Mutating a minibinder against an acyl-CoA thioesterase

The target is an acyl-CoA thioesterase from Neisseriales: MPAFLKPVEIRWSDIDANRHMRHSAYADLCTHARVEWLQATGFGADYFARHGFGPVLFKESTEYLREARLGDRLTVDVELLGASADAARWRFRQTMRRDDGVAVAVHEVAGAWLDLAARKLIAPPDAMQAAMATLPKCADFAELPAPRDKAAADA

The starting design is an 84-residue minibinder: MEFTEEQRADLAIVIIGMMVDEGLIEIDEDTDGEEEFPVDASFTFGDETVEIDREITAAEAVEARKKAKSAKGWNLPPSFLRFF

Modelled complex:
Amino acid sequence: MPAFLKPVEIRWSDIDANRHMRHSAYADLCTHARVEWLQATGFGADYFARHGFGPVLFKESTEYLREARLGDRLTVDVELLGASADAARWRFRQTMRRDDGVAVAVHEVAGAWLDLAARKLIAPPDAMQAAMATLPKCADFAELPAPRDKAAADA
Amino acid sequence: MEFTEEQRADLAIVIIGMMVDEGLIEIDEDTDGEEEFPVDASFTFGDETVEIDREITAAEAVEARKKAKSAKGWNLPPSFLRFF
């Protein structure tokens, strides 16, 4: 069972003229689920402001498997797809499912924690690393590779 | 609270510079700097989000990396000052 599962209802503002969920609505609902997970584990906006860092998303994708319609009841989860050895970079996979268990969309994001003062990616504080460790891992979870030689890029 | 245009530009520069430093944007030294890379990134801090959704040239990415390392280029929203 996922550590976090958010129920969502398709709303009028989420649908197009053909009464199907808009593609942009999937990403928005997945973002809300990630934010709610962070809040539920103690990491709301005040936490990030106090510690001077925040998330950077630099890639996201959605695979649309089945249409969702006004009145459908869905759930969105959050699973860990990857993490770097230093915990600074991460990837999540989120699956949106109907009540019958059928996946309607799979959303993936890649990101990192950016410290504003240092202008660098950081390992987040230990408490957040512990919260991240509670997320279910995808079956294809992998440690993210080290970045390319920074000295060569800096030249 | 909202980022100013200057703060948004500075954050975008930092994000692009980070992506180059971490190998997320690969720069070929043998190009003329006009090669374009799509960048679709966002940063959230507090209630604010800075988004980059455009083509960036190799020359722009190199310049962003240089600017991100400057001590004088970092503008923060006033709410950040309470925490630094």

The site includes a target strand carrying Pro55, Val56, Leu57 and Phe58, nearby Ala49, Gly52 and Phe53, and a stretch from Leu114 to Leu121. The binder pairs its first strand with the target's and lays its first helix alongside. All structures and binding effects here are computed, not measured. Each step mutates one binder residue in the parent, the best design so far.

The first step changes Phe43 to Gln. This strand residue rests against the target's Gly54, Pro55, Val56, Leu114 and Leu116. The variant is predicted to bind more weakly and is dropped. No reliable pose emerges, but a polar amide probably suits this greasy patch poorly.

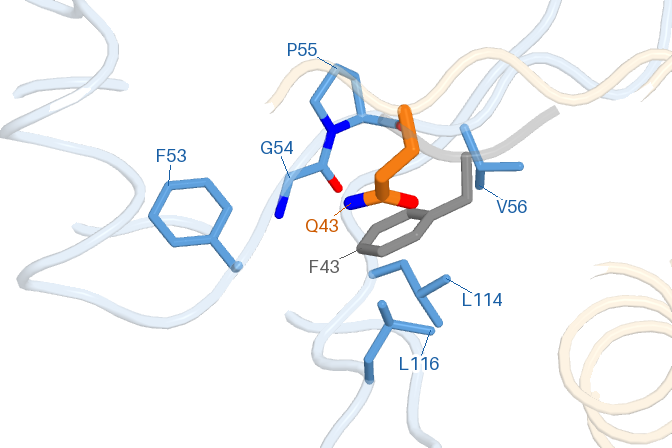
Phe43 to Gln near target Pro55, Val56, Leu114 and Leu116, with the old side chain gray, the new one orange and target residues blue. Only one of the repeated predictions is pictured each time, with dashes for its possible hydrogen bonds; the discussion ignores those that don't recur across predictions.

Next, the same ring is replaced by mutating Phe43 to Pro. Predicted binding is far weaker, and the binder's placement is uncertain. Proline lacks the ring's reach and has no backbone NH, so it may also distort the strand pairing.

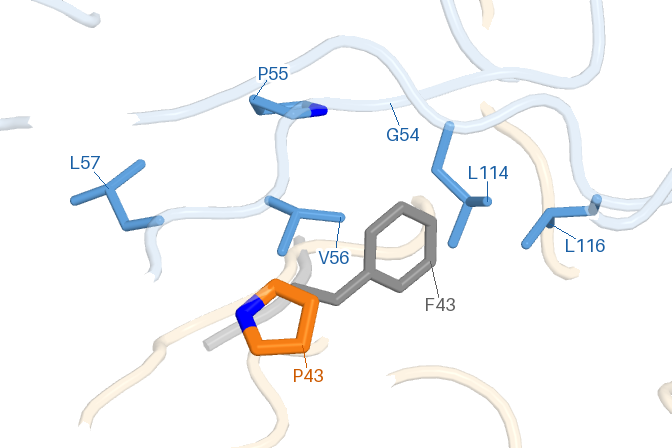
Phe43 to Pro, overlaid on the parent's pose, near target Pro55, Val56 and Leu57.

Gly46 to Leu alters a loop residue that only grazes the target's Ala45. Predicted binding is about the same, so the parent stays. Leucine reaches target Ala49, a peripheral contact that seems to add little.

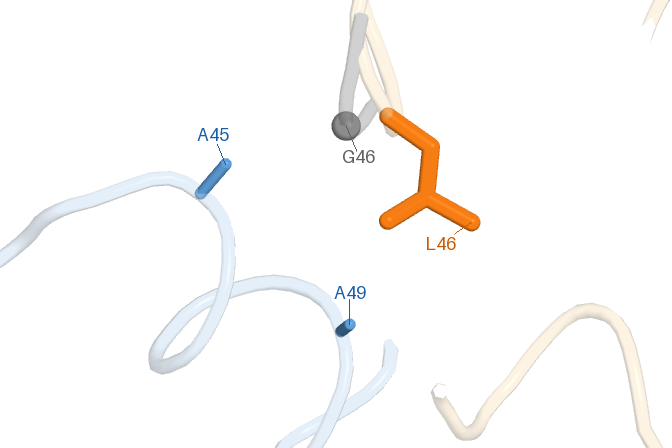
Gly46 to Leu beside target Ala45 and Ala49.

Lys69 to Glu reverses a charge in the second helix, where the lysine has no lasting target contact. The mutation is predicted to be harmless but is not kept. Glutamate finds no partner either, and binder Phe45 and Phe84 lose contact with target Phe48 and Gly52, respectively, at no apparent cost.

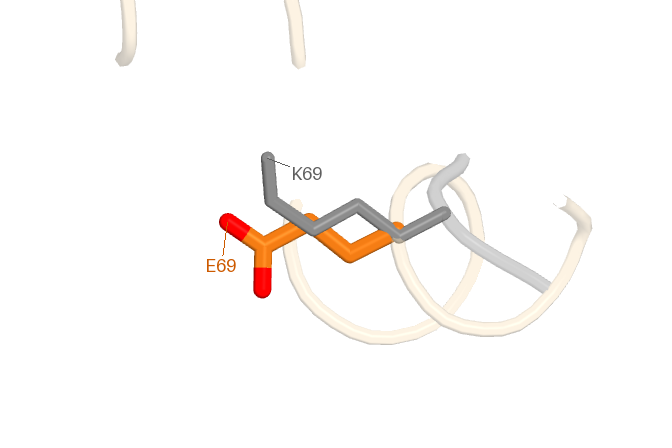
Lys69 to Glu, with the old binder overlaid on the new pose and no target residue close enough to draw.

Arg65 to Val changes another residue of that helix with no steady hold on the target. Predicted binding hardly moves, and the parent stands. Valine also stays clear of the target, which probably explains the indifference.

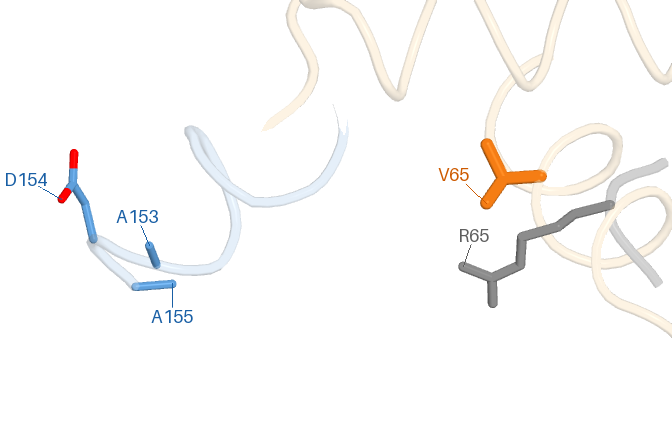
Arg65 to Val near target Ala153, Asp154 and Ala155.

In the first helix, Met19 to Phe replaces a side chain lying against target Phe58. The variant is predicted to bind about as tightly and is set aside. The new ring meets the same residue, suggesting that either hydrophobic group serves, while binder Glu22 and Phe84 shed some contacts.

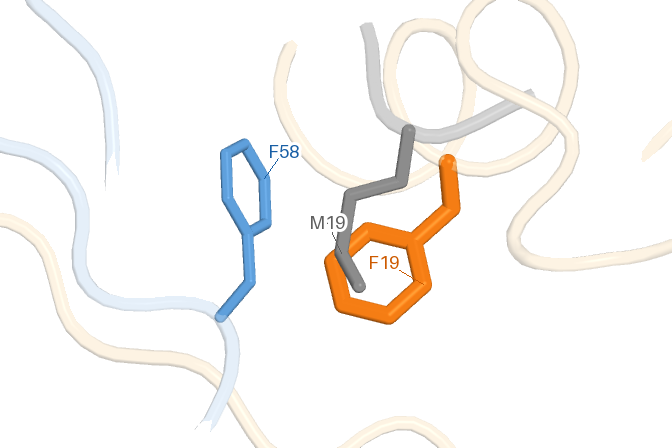
Met19 to Phe beside target Phe58.

Val14 to Tyr enlarges a residue of the same helix that leans on target Arg119. Predicted binding is essentially unchanged, leaving the parent in place. Tyrosine adds contact with target Leu114 and a hydrogen bond to the Arg119 backbone. Binder Phe84, however, leaves target Gly52 and Ala117, so gains and losses may cancel.

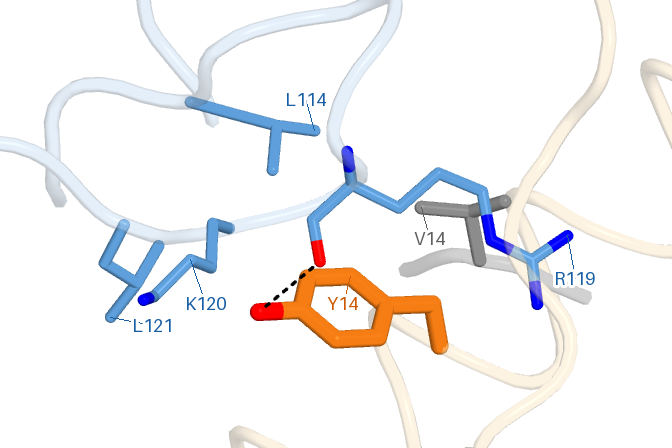
Val14 to Tyr among target Leu114, Arg119, Lys120 and Leu121.

Phe43 to Val returns to the ring between the target's strand and its Leu114 and Leu116. The mutation is predicted to be harmful and is discarded. No dependable pose results. Valine is hydrophobic and favors strands, so the likely shortfall is size.

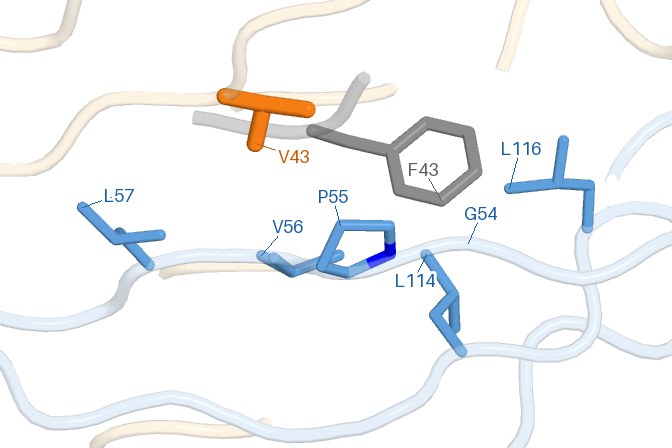
Phe43 to Val near target Val56, Leu114 and Leu116.

Ser70 to Glu changes a second-helix residue that just brushes target Arg119. The variant is predicted to bind more tightly and becomes the parent. Glutamate makes no steady target contact, and binder Phe84 loses Gly52 and Ala117 on the target, so the contacts do not explain the gain. A more stable helix or longer-range attraction to Arg119 is possible.

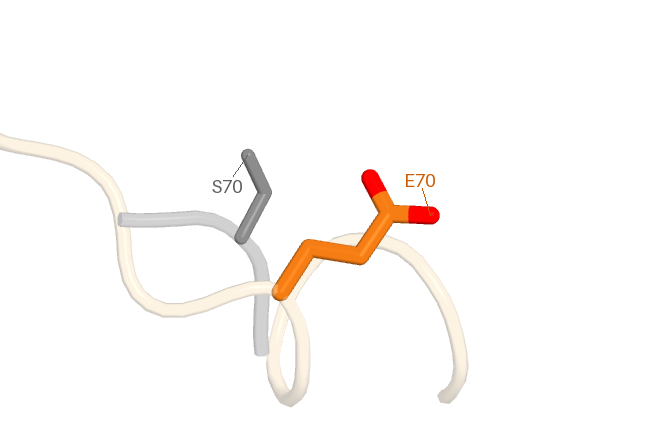
Ser70 to Glu, with the old binder overlaid on the new pose and no target residue within drawing range.

Phe45 to Ile alters a strand residue that now touches the target's Ala49, Gly52, Phe53 and Leu116. Predicted binding is stronger, and the mutation joins Glu70 in the parent. Isoleucine gives up Ala49 but keeps the rest. Its compact, beta-branched shape may fit more neatly and steady the strand.

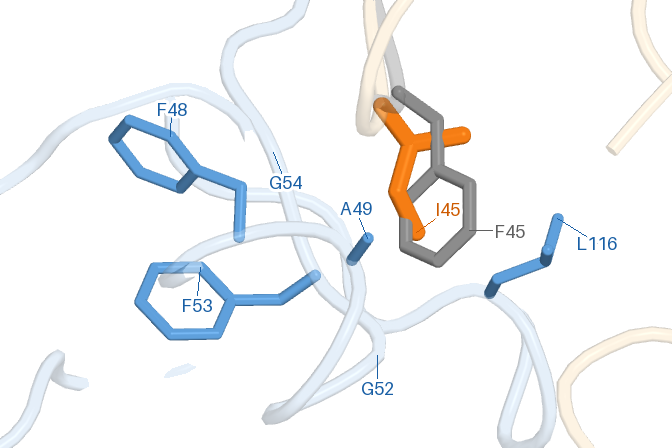
Phe45 to Ile among target Ala49, Gly52, Phe53 and Leu116.

Glu22 to Arg reverses a first-helix charge that, in this parent, forms a salt bridge with target Arg89. The variant is predicted to bind far more weakly and is rejected. It has no trustworthy pose, but the likely cause is that two positive charges now face each other.

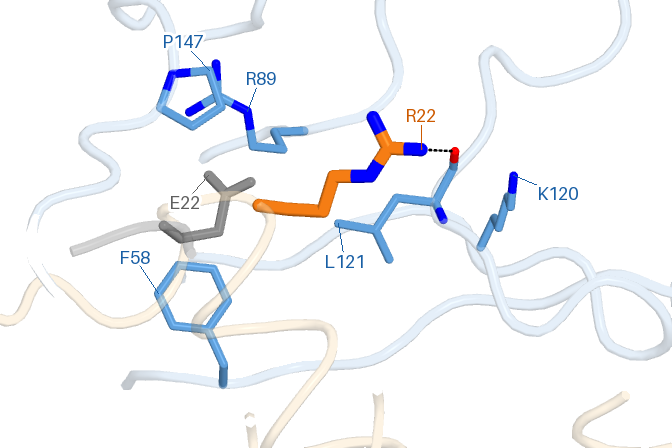
Glu22 to Arg near target Phe58, Arg89 and Lys120.

Lys69 to Met removes the charge from a residue still without a regular target partner. Predicted binding is weaker, so lysine stays. Methionine gains no contact, while binder Ile15 and Ala41 come away from target Phe58. Why is unclear, although the earlier tolerance of glutamate suggests this position may prefer a charge of either sign.

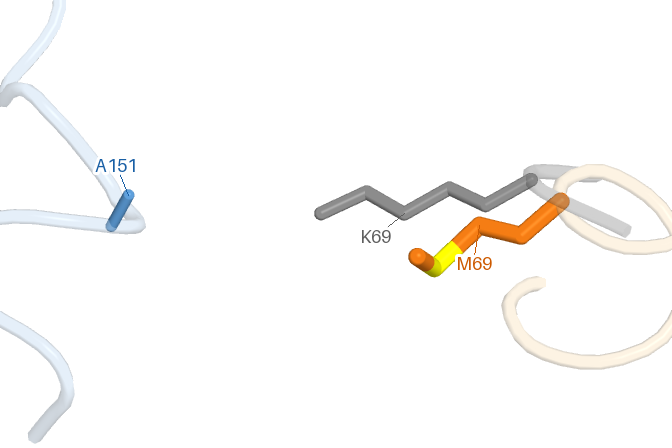
Lys69 to Met near target Ala151.

Gly46 to Val revisits the loop, which now skims the target's Ala45, Phe48 and Ala49. The mutation is predicted to be very harmful and is dropped. The model cannot place the binder with confidence. Since leucine was tolerated, bulk alone is an unlikely cause. Branching next to the backbone may strain the turn, though the parent has also changed since then.

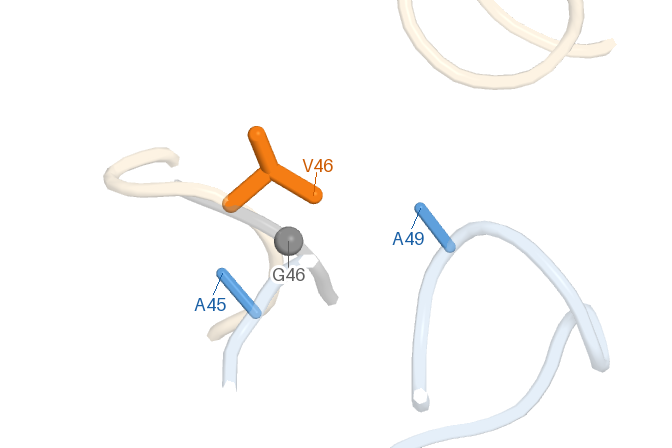
Gly46 to Val beside target Ala45 and Ala49.

Ile27 to Leu swaps isomers at a loop position in glancing contact with target Lys150. Predicted binding stays level, and the parent is retained. Leucine has no steady contact, consistent with a marginal position. Binder Asp40 nears the like charge of target Glu60, and binder Phe43 slips off target Leu116, without a clear penalty.

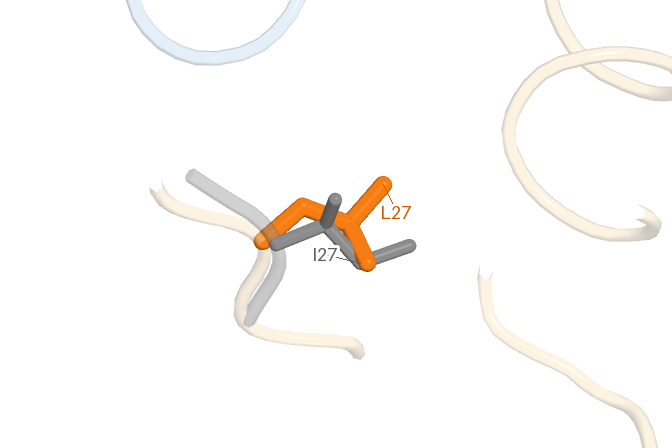
Ile27 to Leu, with no target residue near enough to show.

Phe43 to Ser again replaces the ring covering target Gly54, Pro55, Val56, Leu114 and Leu116. Predicted binding is much weaker, so phenylalanine remains. The pose is unresolved. Serine is both small and polar, plausibly combining the drawbacks of valine and glutamine.

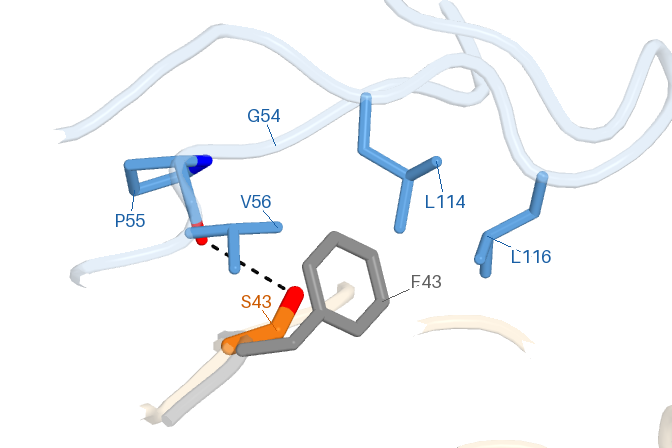
Phe43 to Ser near target Pro55, Val56, Leu114 and Leu116.

Arg65 to Leu replaces an arginine that, in the current parent, forms a salt bridge with target Asp154. The change is predicted to be neutral and is not adopted. The bridge disappears, the binder shifts, and its Trp74 leaves target Arg119. This charge pair seems dispensable, perhaps because it lies at the target's chain end.

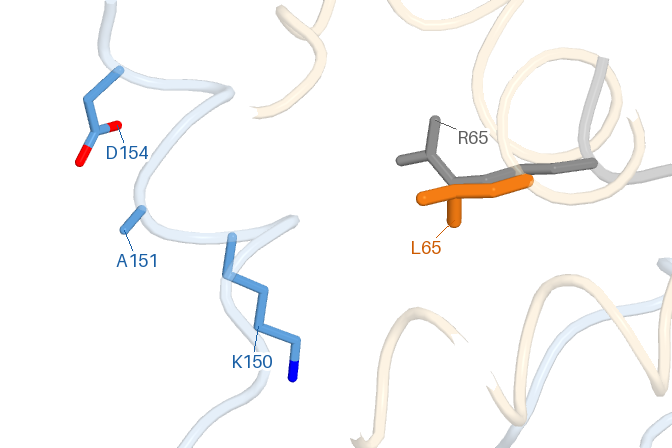
Arg65 to Leu near target Lys150, Ala151 and Asp154.

Ile15 to Lys changes a first-helix residue nestled against target Val56 and Phe58. The variant is predicted to bind much more weakly and is discarded. No convincing pose is found. Burying a charge against these nonpolar side chains is probably costly.

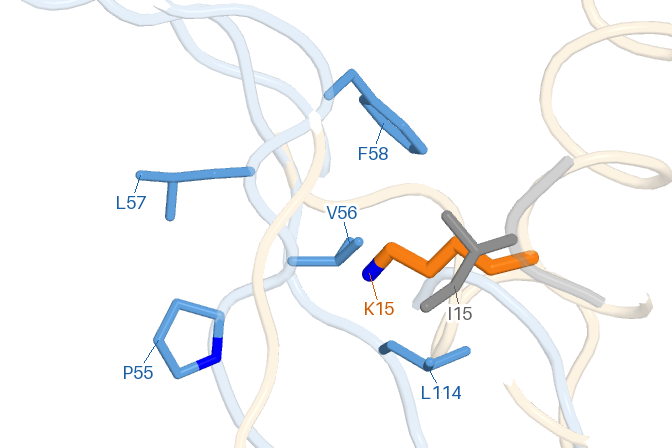
Ile15 to Lys, overlaid on the parent's pose, near target Val56, Phe58 and Leu114.

Met18 to Tyr alters a residue one helical turn along, which touches the target's Phe58, Leu114, Lys120 and Leu121. The mutation is predicted to be helpful and is carried forward. Tyrosine loses Leu114, keeps the others and hydrogen-bonds to the Leu121 backbone, while binder Glu22 gains contact with target Phe58. The ring probably preserves the packing while its hydroxyl adds a polar anchor.

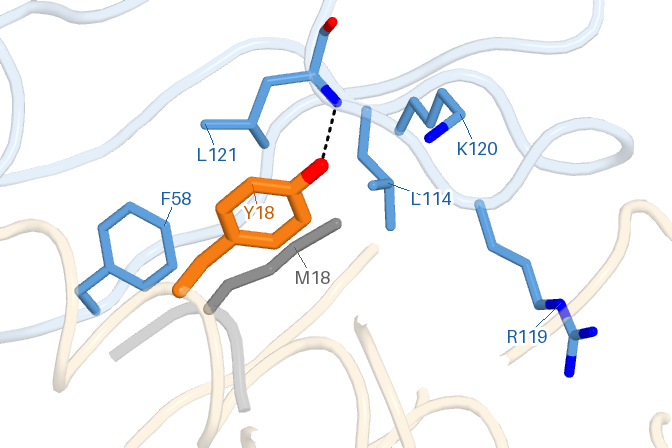
Met18 to Tyr among target Phe58, Leu114, Lys120 and Leu121.

The best design overall combines Met18 to Tyr, Phe45 to Ile and Ser70 to Glu. It has a confidently modelled interface and is predicted to bind far more tightly than the starting design.

Its sequence is: MEFTEEQRADLAIVIIGYMVDEGLIEIDEDTDGEEEFPVDASFTIGDETVEIDREITAAEAVEARKKAKEAKGWNLPPSFLRFF

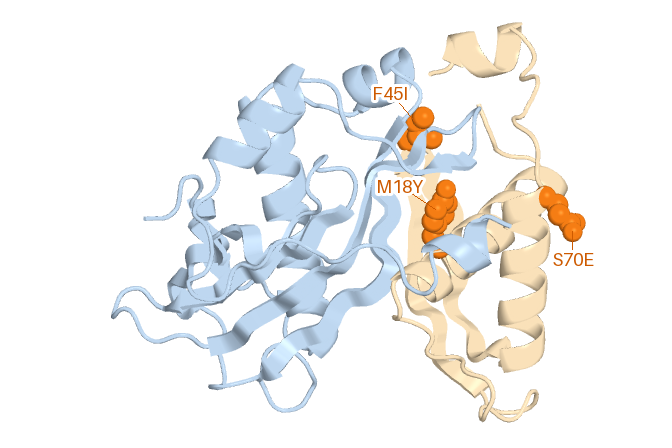
The final complex, with the target pale blue, the binder pale orange and side chains that differ from the start as orange spheres.

For this target, the predictions favor a paired strand flanked by hydrophobic packing. Binder Ser42 and Thr44 make backbone hydrogen bonds to target Leu57 and Pro55. Between them, position 43 needs a large nonpolar side chain, with phenylalanine beating every replacement tried, while position 45 prefers isoleucine to phenylalanine. Around target Phe58, the binder does best with a hydrophobic residue at 15, tyrosine at 18, and methionine or phenylalanine at 19. Binder Trp74, Leu76, Phe80 and Phe84 help surround target Leu116, though their importance is untested.

At the rim, the predictions favor an acid at binder position 22, where glutamate ends up bridging target Arg89 and Arg91, and, for less clear reasons, glutamate at 70. Positions 14, 27 and 65 tolerate the changes tried. The binder should avoid small, polar or proline residues at 43, positive charge at 15 or 22, valine at 46 and methionine at 69.